Engineer: The target is a DUF4189 domain-containing protein from Roseobacteraceae.

Target sequence: MKTRILALAMIMGLTGQVASAGQCGFAYCWGAVAIGQGGVWGWAHSHYSEQSAINALQNECGGNCDNLHTFYNSCGAIAEGSSGNWGFGEGATRAHAEYTAKAYCATYGGGCEIRAWACSP

Starting nanobody, numbered sequentially along its chain: DVQLVESGGGLVQPGGSLRLSCAASGFTFSRYNMGWFRQAPGKEREFIGAIGRGGASTFYAVSVKGRFTISRDNSKNTLYLQMNSLRPEDTAVYYCAAASESAQDYEDDYDYWGQGTLVTVSS

Co-folded model of the target and the binder:
Amino acid sequence: MKTRILALAMIMGLTGQVASAGQCGFAYCWGAVAIGQGGVWGWAHSHYSEQSAINALQNECGGNCDNLHTFYNSCGAIAEGSSGNWGFGEGATRAHAEYTAKAYCATYGGGCEIRAWACSP
Amino acid sequence: DVQLVESGGGLVQPGGSLRLSCAASGFTFSRYNMGWFRQAPGKEREFIGAIGRGGASTFYAVSVKGRFTISRDNSKNTLYLQMNSLRPEDTAVYYCAAASESAQDYEDDYDYWGQGTLVTVSS
């Protein structure tokens, strides 16, 4: 029974995963963007795990970010409109992520502006 | 009135260290993204680094990553830049900047700017 758990570790050709560290030193460089109540917003990048990026982002928001999105090895952006409408975009560049975020936000209302963005290449 | 006042600039030898401060007033400091920029004589203003509202998220220009550290103390309304392993090419006027929305390396995202403090790295 214990040896079957160790067999899972042998599948860990993870030692042969991506050859180079990204700009953050890991194969997956996690970022996050968020908005929340009271006009709060936050960003995070270059985290070794999704949870680490989420934790940093909640620290930025004082725990009040209820609309949070993660991404890795890319850029992310979140737009917010005048009626509480919003959109999230992910892309290879800031410009692409922001364009996508605004495009989604605009399908739900007007006044869309970027609130937060980050790149975690 | 919003004010950002940099201090701590001066003359330092190559390989040395210097700590800059930026005192903020006239706005709710803890609600603003902060950044550091610099401008060497005859050059365009250059992004150095940015720090999120809570102080947990940072972003650095490649030219200073690993040598410079941005921090903030929201209870003192103060932004800091610790500069280590200084090089002659770090000679510039250093500016702090504040943004009411998310901002990193794009200077047009910053709403308020300080007057600058001169750092000279020379033998």

Analyst: All structures and binding changes here are computed predictions, not laboratory measurements.

Engineer: In the first trial, is it true that S57I+F59Y+S102R would leave binding unaffected?

Analyst: No, predicted binding drops sharply. In the parent sequence, binder S57 in CDR2 hydrogen-bonds to the backbone of target W43, and binder F59 rests against target H45. Binder S102 in CDR3 bonds to the backbone of target R115 and W117. The variant cannot be placed reliably. Larger side chains may crowd the serine sites, but no single mutation can be blamed.

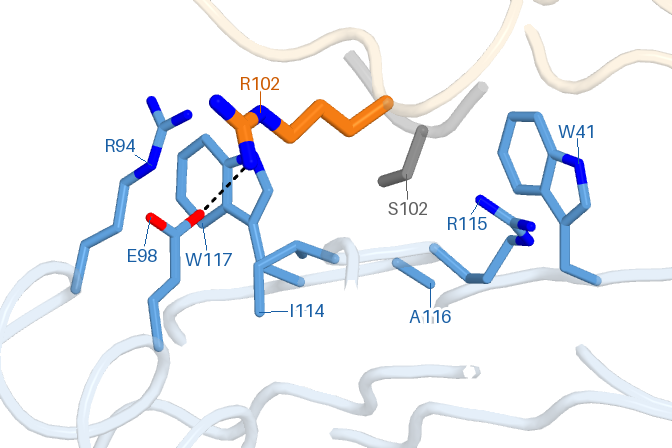
S102R is shown with target W41, R94 and R115 to W117, with the old side chain gray, the new one orange and target residues blue. Each close-up shows one of several predicted models, with close polar atoms joined by dashes; the text counts only contacts that most of the models share.

Engineer: What's the binding outcome of N33D+R53W?

Analyst: A predicted improvement, so this becomes the parent sequence. Binder N33 hydrogen-bonds to target W43, whereas D33 bonds to both W41 and W43, despite the nearby negative charge of target E60. Binder W53 keeps the arginine's hydrogen bonds and extends its packing from target W41 to V40 and C61. Binder R31 also gains a bond to the backbone of target G38. Both the added bonds and the broader nonpolar contact may help.

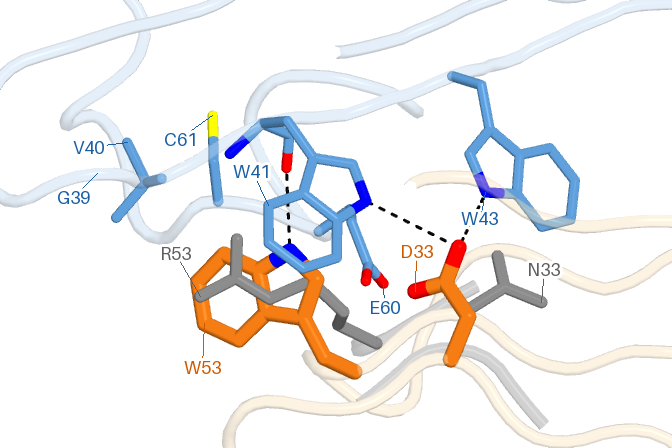
R53W and N33D are shown with target V40, W41, W43, E60 and C61.

Engineer: Suppose I claim that I51V binds better than the parent sequence. Agree or disagree?

Analyst: Disagree; it's predicted to be about equal, and I51 stays. Either side chain at this CDR2 position only grazes target W43, so losing a methyl group probably matters little.

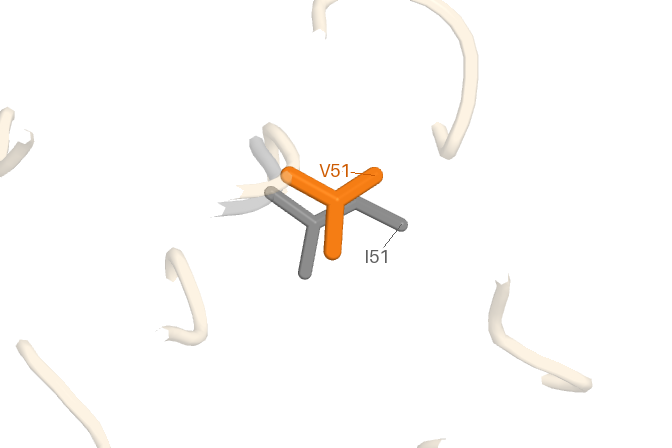
I51V is shown with no target residue close enough to draw.

Engineer: Is binding lost with D109L?

Analyst: Yes, predicted binding declines. Binder D109 in CDR3 forms a salt bridge with R94 on a target helix, while leucine finds no lasting contact. Losing that charge pair is the likely cost.

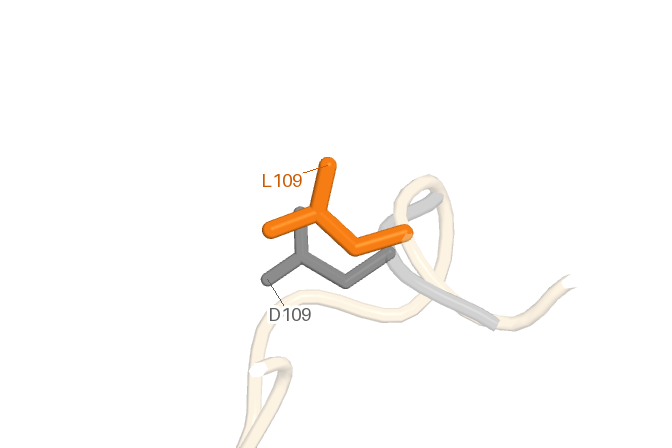
D109L is shown with the old binder laid onto the new pose and no target residue close enough to draw.

Engineer: Is the nanobody a worse binder after D33I?

Analyst: Yes, it is predicted to bind far worse, with no dependable binding arrangement. Isoleucine's side chain cannot make the hydrogen bonds that binder D33 forms with target W41 and W43. These tryptophans seem to need a polar partner here, however hydrophobic their rings are.

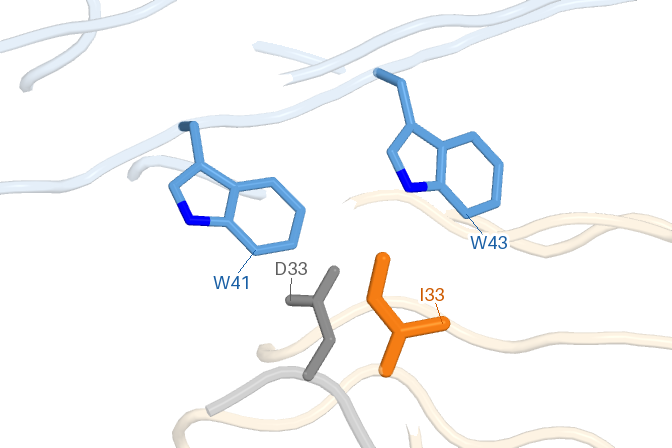
D33I is shown with target W41 and W43.

Engineer: Should D33V+E101F be avoided?

Analyst: Yes, computed binding drops steeply, and the variant's placement is uncertain. Valine also lacks the polar group that binder D33 offers target W41 and W43. Binder E101 in CDR3 only brushes target W41, I114 and R115 in the parent sequence, so position 33 is the likelier cause.

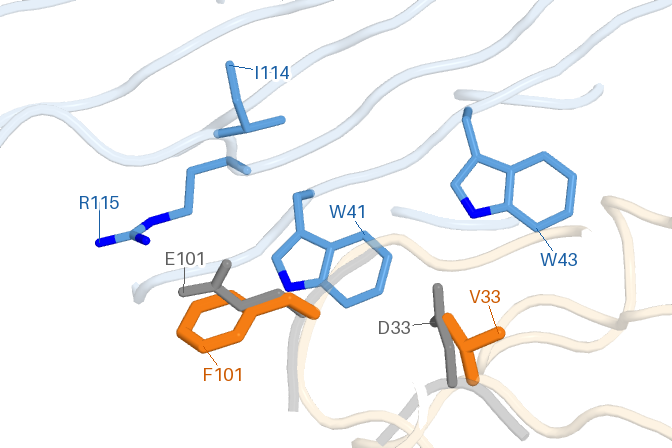
D33V and E101F are shown with target W41, W43, I114 and R115.

Engineer: Would S57R+F59N leave binding unaffected?

Analyst: No, binding is expected to fall a long way. Binder S57 fits against target W43 and E60, and binder F59 lies on target W43 and H45. No trustworthy complex emerges for the variant. Arginine could complement E60's charge, but may be too large for the serine's place, while asparagine gives up an aromatic ring.

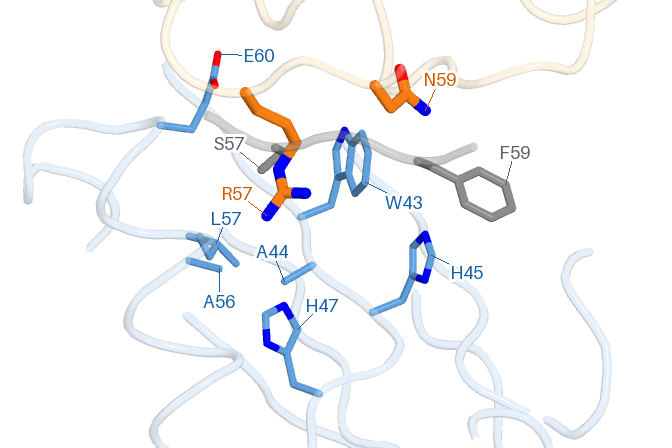
S57R and F59N are shown with target W43, H45 and E60.

Engineer: What happens to binding with G52A+Q104Y+D109L?

Analyst: A predicted reduction, and the nanobody sits differently. Binder G52 skims target W43 and E60, whereas A52 contacts target W41. Binder Y104 keeps the glutamine's contacts with target W43 and W117 and adds W41. Binder L109 touches target R94 without a salt bridge. The added packing apparently fails to offset D109L, which is already unfavorable alone.

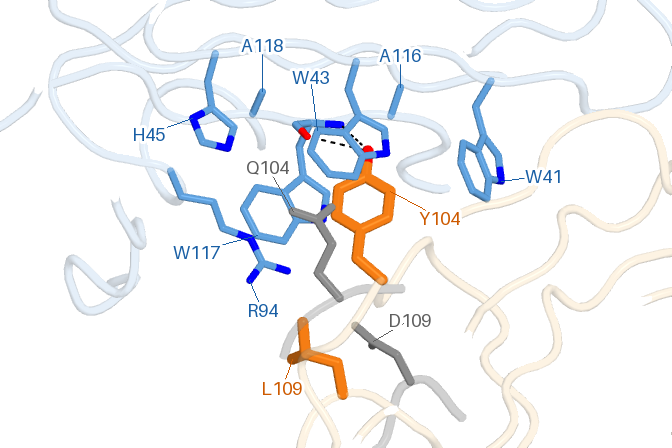
Q104Y and D109L are shown with target W41, W43, R94 and W117.

Engineer: Here's a claim: Y106L+D109N binds better than the parent sequence. Do you agree?

Analyst: I disagree; it is modelled to bind worse. In CDR3, binder L106 still lies against target R94 and W117, as the tyrosine does. Binder N109 loses the salt bridge to R94 and holds no stable contact. Asparagine resembles aspartate in shape, which suggests that the charge matters, though Y106L may contribute.

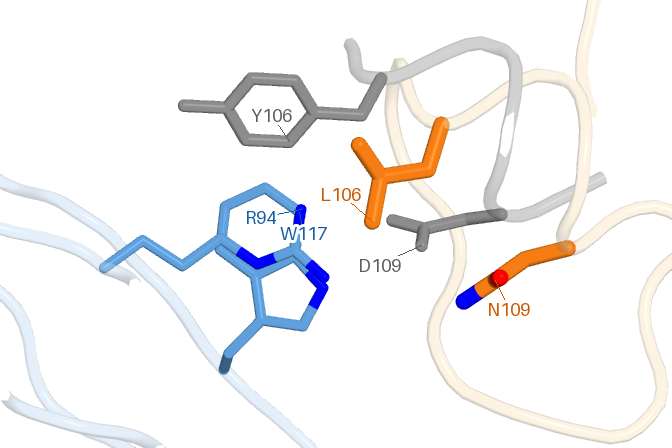
Y106L and D109N are shown with target R94 and W117.

Engineer: Does R31S+D33A+W53R cost any binding?

Analyst: Yes, predicted binding declines greatly, leaving no credible structure of the complex. In the parent sequence, binder R31 bonds to the target backbone at G38 and G39, binder D33 bonds to target W41 and W43, and binder W53 covers target V40, W41 and C61. Losing D33 fits the earlier drops, but this trial doesn't isolate it.

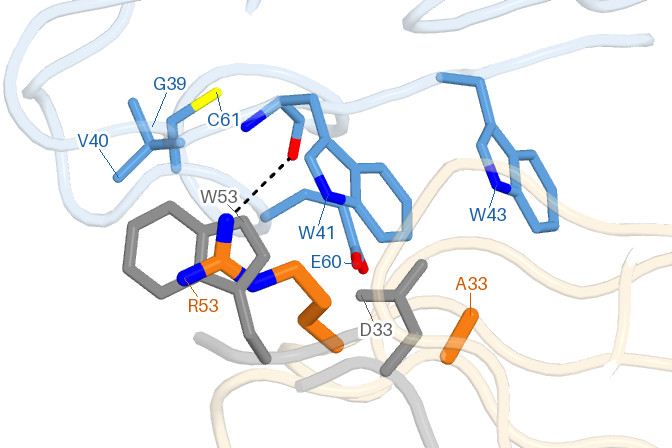
W53R and D33A are shown with target V40, W41, W43, E60 and C61.

Engineer: Is W53M+G54N+F59N a worse binder than the parent sequence?

Analyst: No, it is predicted to bind about the same, and the parent sequence stays. Binder M53 keeps the packing against target V40 and W41 but loses C61 and a bond to W41's backbone. Binder N54 adds contact with target E60, and binder T58 gains a backbone bond to target H45, so gains may balance losses. Binder N59 still meets target W43 and H45, which points to S57R as the likelier problem in S57R+F59N.

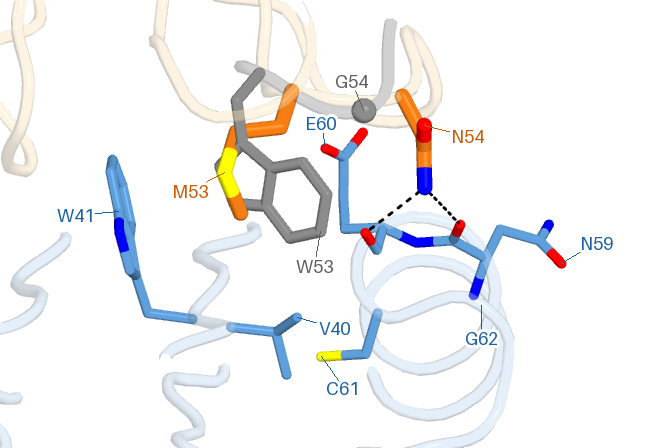
W53M and G54N are shown with target V40, W41, E60 and C61.

Engineer: Should Y106W be avoided?

Analyst: Not necessarily; it's neutral in the predictions and isn't carried forward. Both aromatic side chains rest against target R94 and W117, and the larger ring finds no new partner.

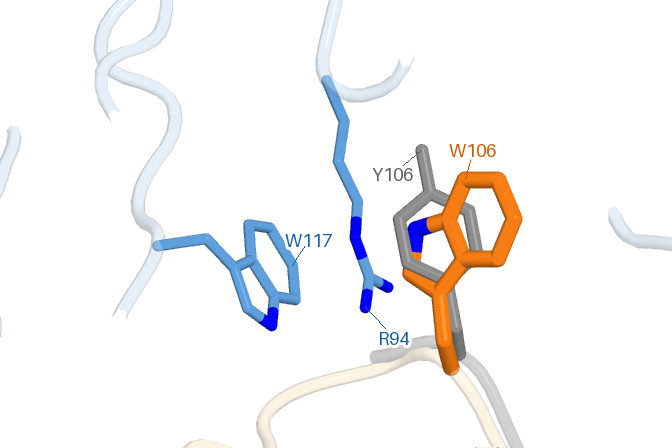
Y106W is shown with target R94 and W117.

Engineer: Is it true that G52E+S102T leaves binding unchanged?

Analyst: No, modelled binding falls heavily, and the new contacts can't be read reliably. Binder G52 lies near target W43 and E60, where glutamate could bring crowding and repulsion. Binder S102 sits against target A116 and bonds to target W117, so even threonine's extra methyl might disturb the fit. Either mutation could be responsible.

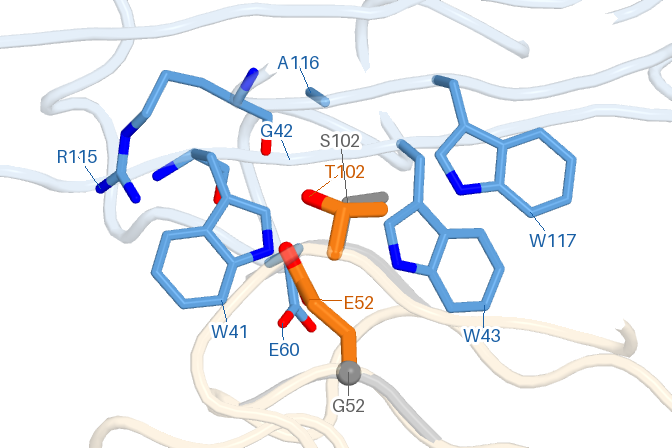
S102T and G52E are shown with the variant laid onto the earlier design's pose, beside target W43, E60, A116 and W117.

Engineer: What's the outcome of S57K+F59M+S102H?

Analyst: A large predicted reduction, with no convincing bound structure. The variant replaces binder F59's ring beside target H45, along with the serines that bond to the target backbone at W43 and W117. As in the first trial, bulk at those serine positions is a plausible cause, though neither is changed alone.

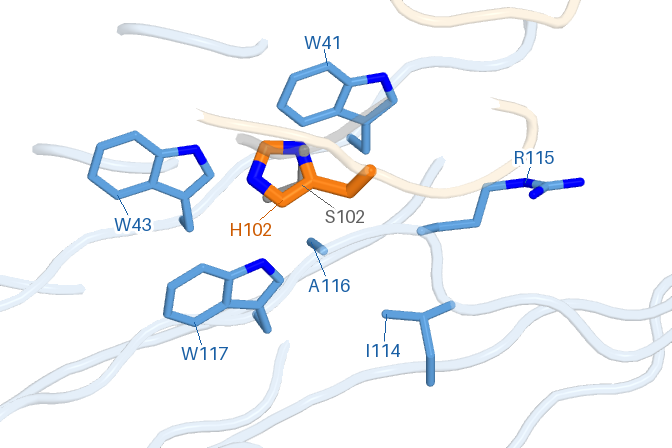
S102H is shown with target W41, W43 and I114 to W117.

Engineer: Agree or disagree: Y106R binds better than the parent sequence?

Analyst: Disagree; it is predicted to bind worse. The tyrosine's packing against target R94 and W117 disappears, and the new positive charge sits near R94, probably repelling it. Elsewhere, binder Q104 gains a hydrogen bond to target H45, while binder D33 loses its bond to target W41.

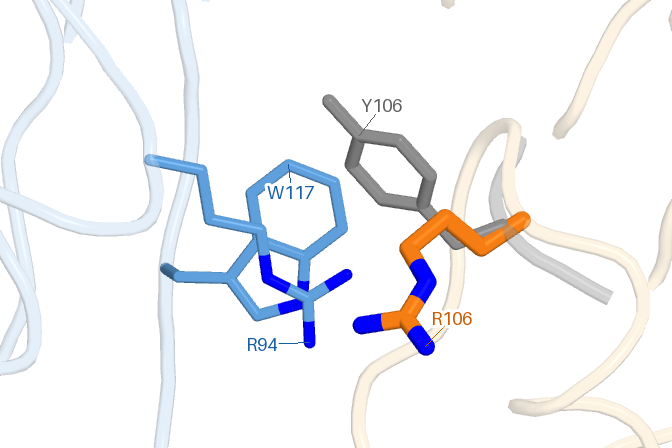
Y106R is shown with target R94 and W117.

Engineer: Is binding lost with E101R?

Analyst: No, predicted binding rises, and this becomes the parent sequence. Old and new side chains alike make only glancing contact with target W41, I114 and R115, so their contacts don't explain the gain. Neighboring binder S102 gains a backbone-to-backbone hydrogen bond with target R115, which may reflect a better seated CDR3.

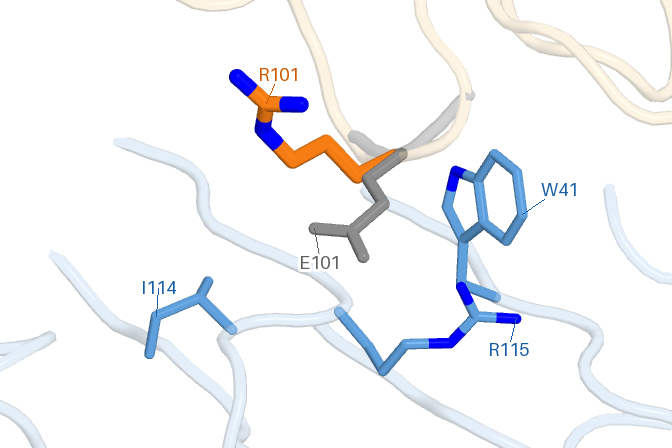
E101R is shown with target W41, I114 and R115.

Engineer: Is the nanobody a worse binder after R31S+A56S+Q104L?

Analyst: No, it is predicted to bind better, and these mutations are kept. Where binder A56 rests against target N59 and E60, serine adds hydrogen bonds to both. Binder L104 loses the glutamine's bond to the target backbone but still lies on target W43 and W117, a suitable setting for leucine. Binder S31 gives up the bond to target G38 and only grazes W41, while binder T58 gains a backbone bond to target H45. The new hydroxyl at 56 may help, but the credit can't be divided.

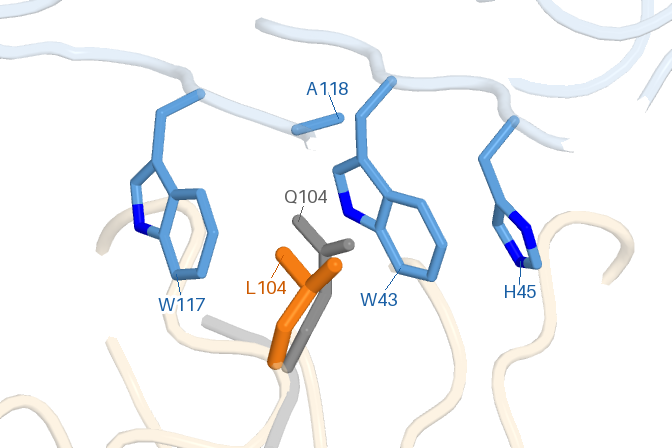
Q104L is shown with target W43, H45, W117 and A118.

Engineer: Which design is best overall?

Analyst: The one carrying R31S+N33D+R53W+A56S+E101R+Q104L. It is predicted to bind far better than the starting nanobody, with a confidently modelled interface.

Final sequence: DVQLVESGGGLVQPGGSLRLSCAASGFTFSSYDMGWFRQAPGKEREFIGAIGWGGSSTFYAVSVKGRFTISRDNSKNTLYLQMNSLRPEDTAVYYCAAASRSALDYEDDYDYWGQGTLVTVSS

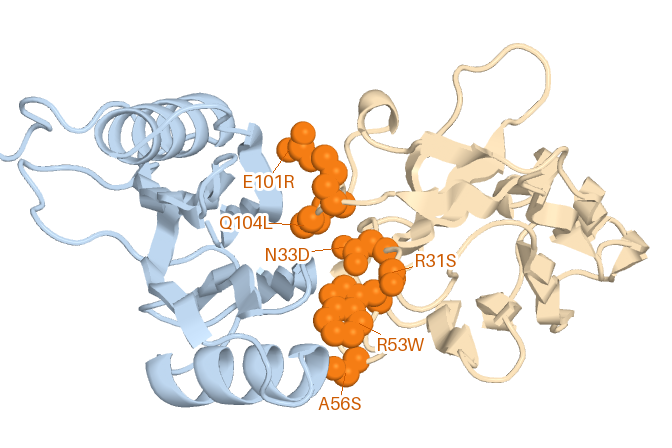
The final complex is shown with the target pale blue, the binder pale orange and side chains that differ from the start as orange spheres.

Engineer: What does this target want from a binder?

Analyst: The predictions favor surrounding target W41, W43 and W117 with both packing and hydrogen bonds. On the binder, that means a small polar residue at 33, such as aspartate, a large nonpolar one at 53, and a side chain at 104, such as leucine, that lies against the rings. They also favor keeping serines at 57 and 102 to bond with the target backbone. The binder backbone from 54 to 57 holds target E60, joined by the hydroxyl of binder S56.

Beside target R94, the predictions favor a negative charge at binder 109 and an aromatic ring at 106. Arginine is preferred to glutamate at binder 101, and in the final model it pairs with target E98 and contacts I114, despite lying near R94.

The predictions argue against nonpolar residues at binder 33, removing the charge at 109 and placing arginine at 106. Larger residues at 57 or 102 and glutamate at 52 also look risky, although that evidence comes only from combined mutations.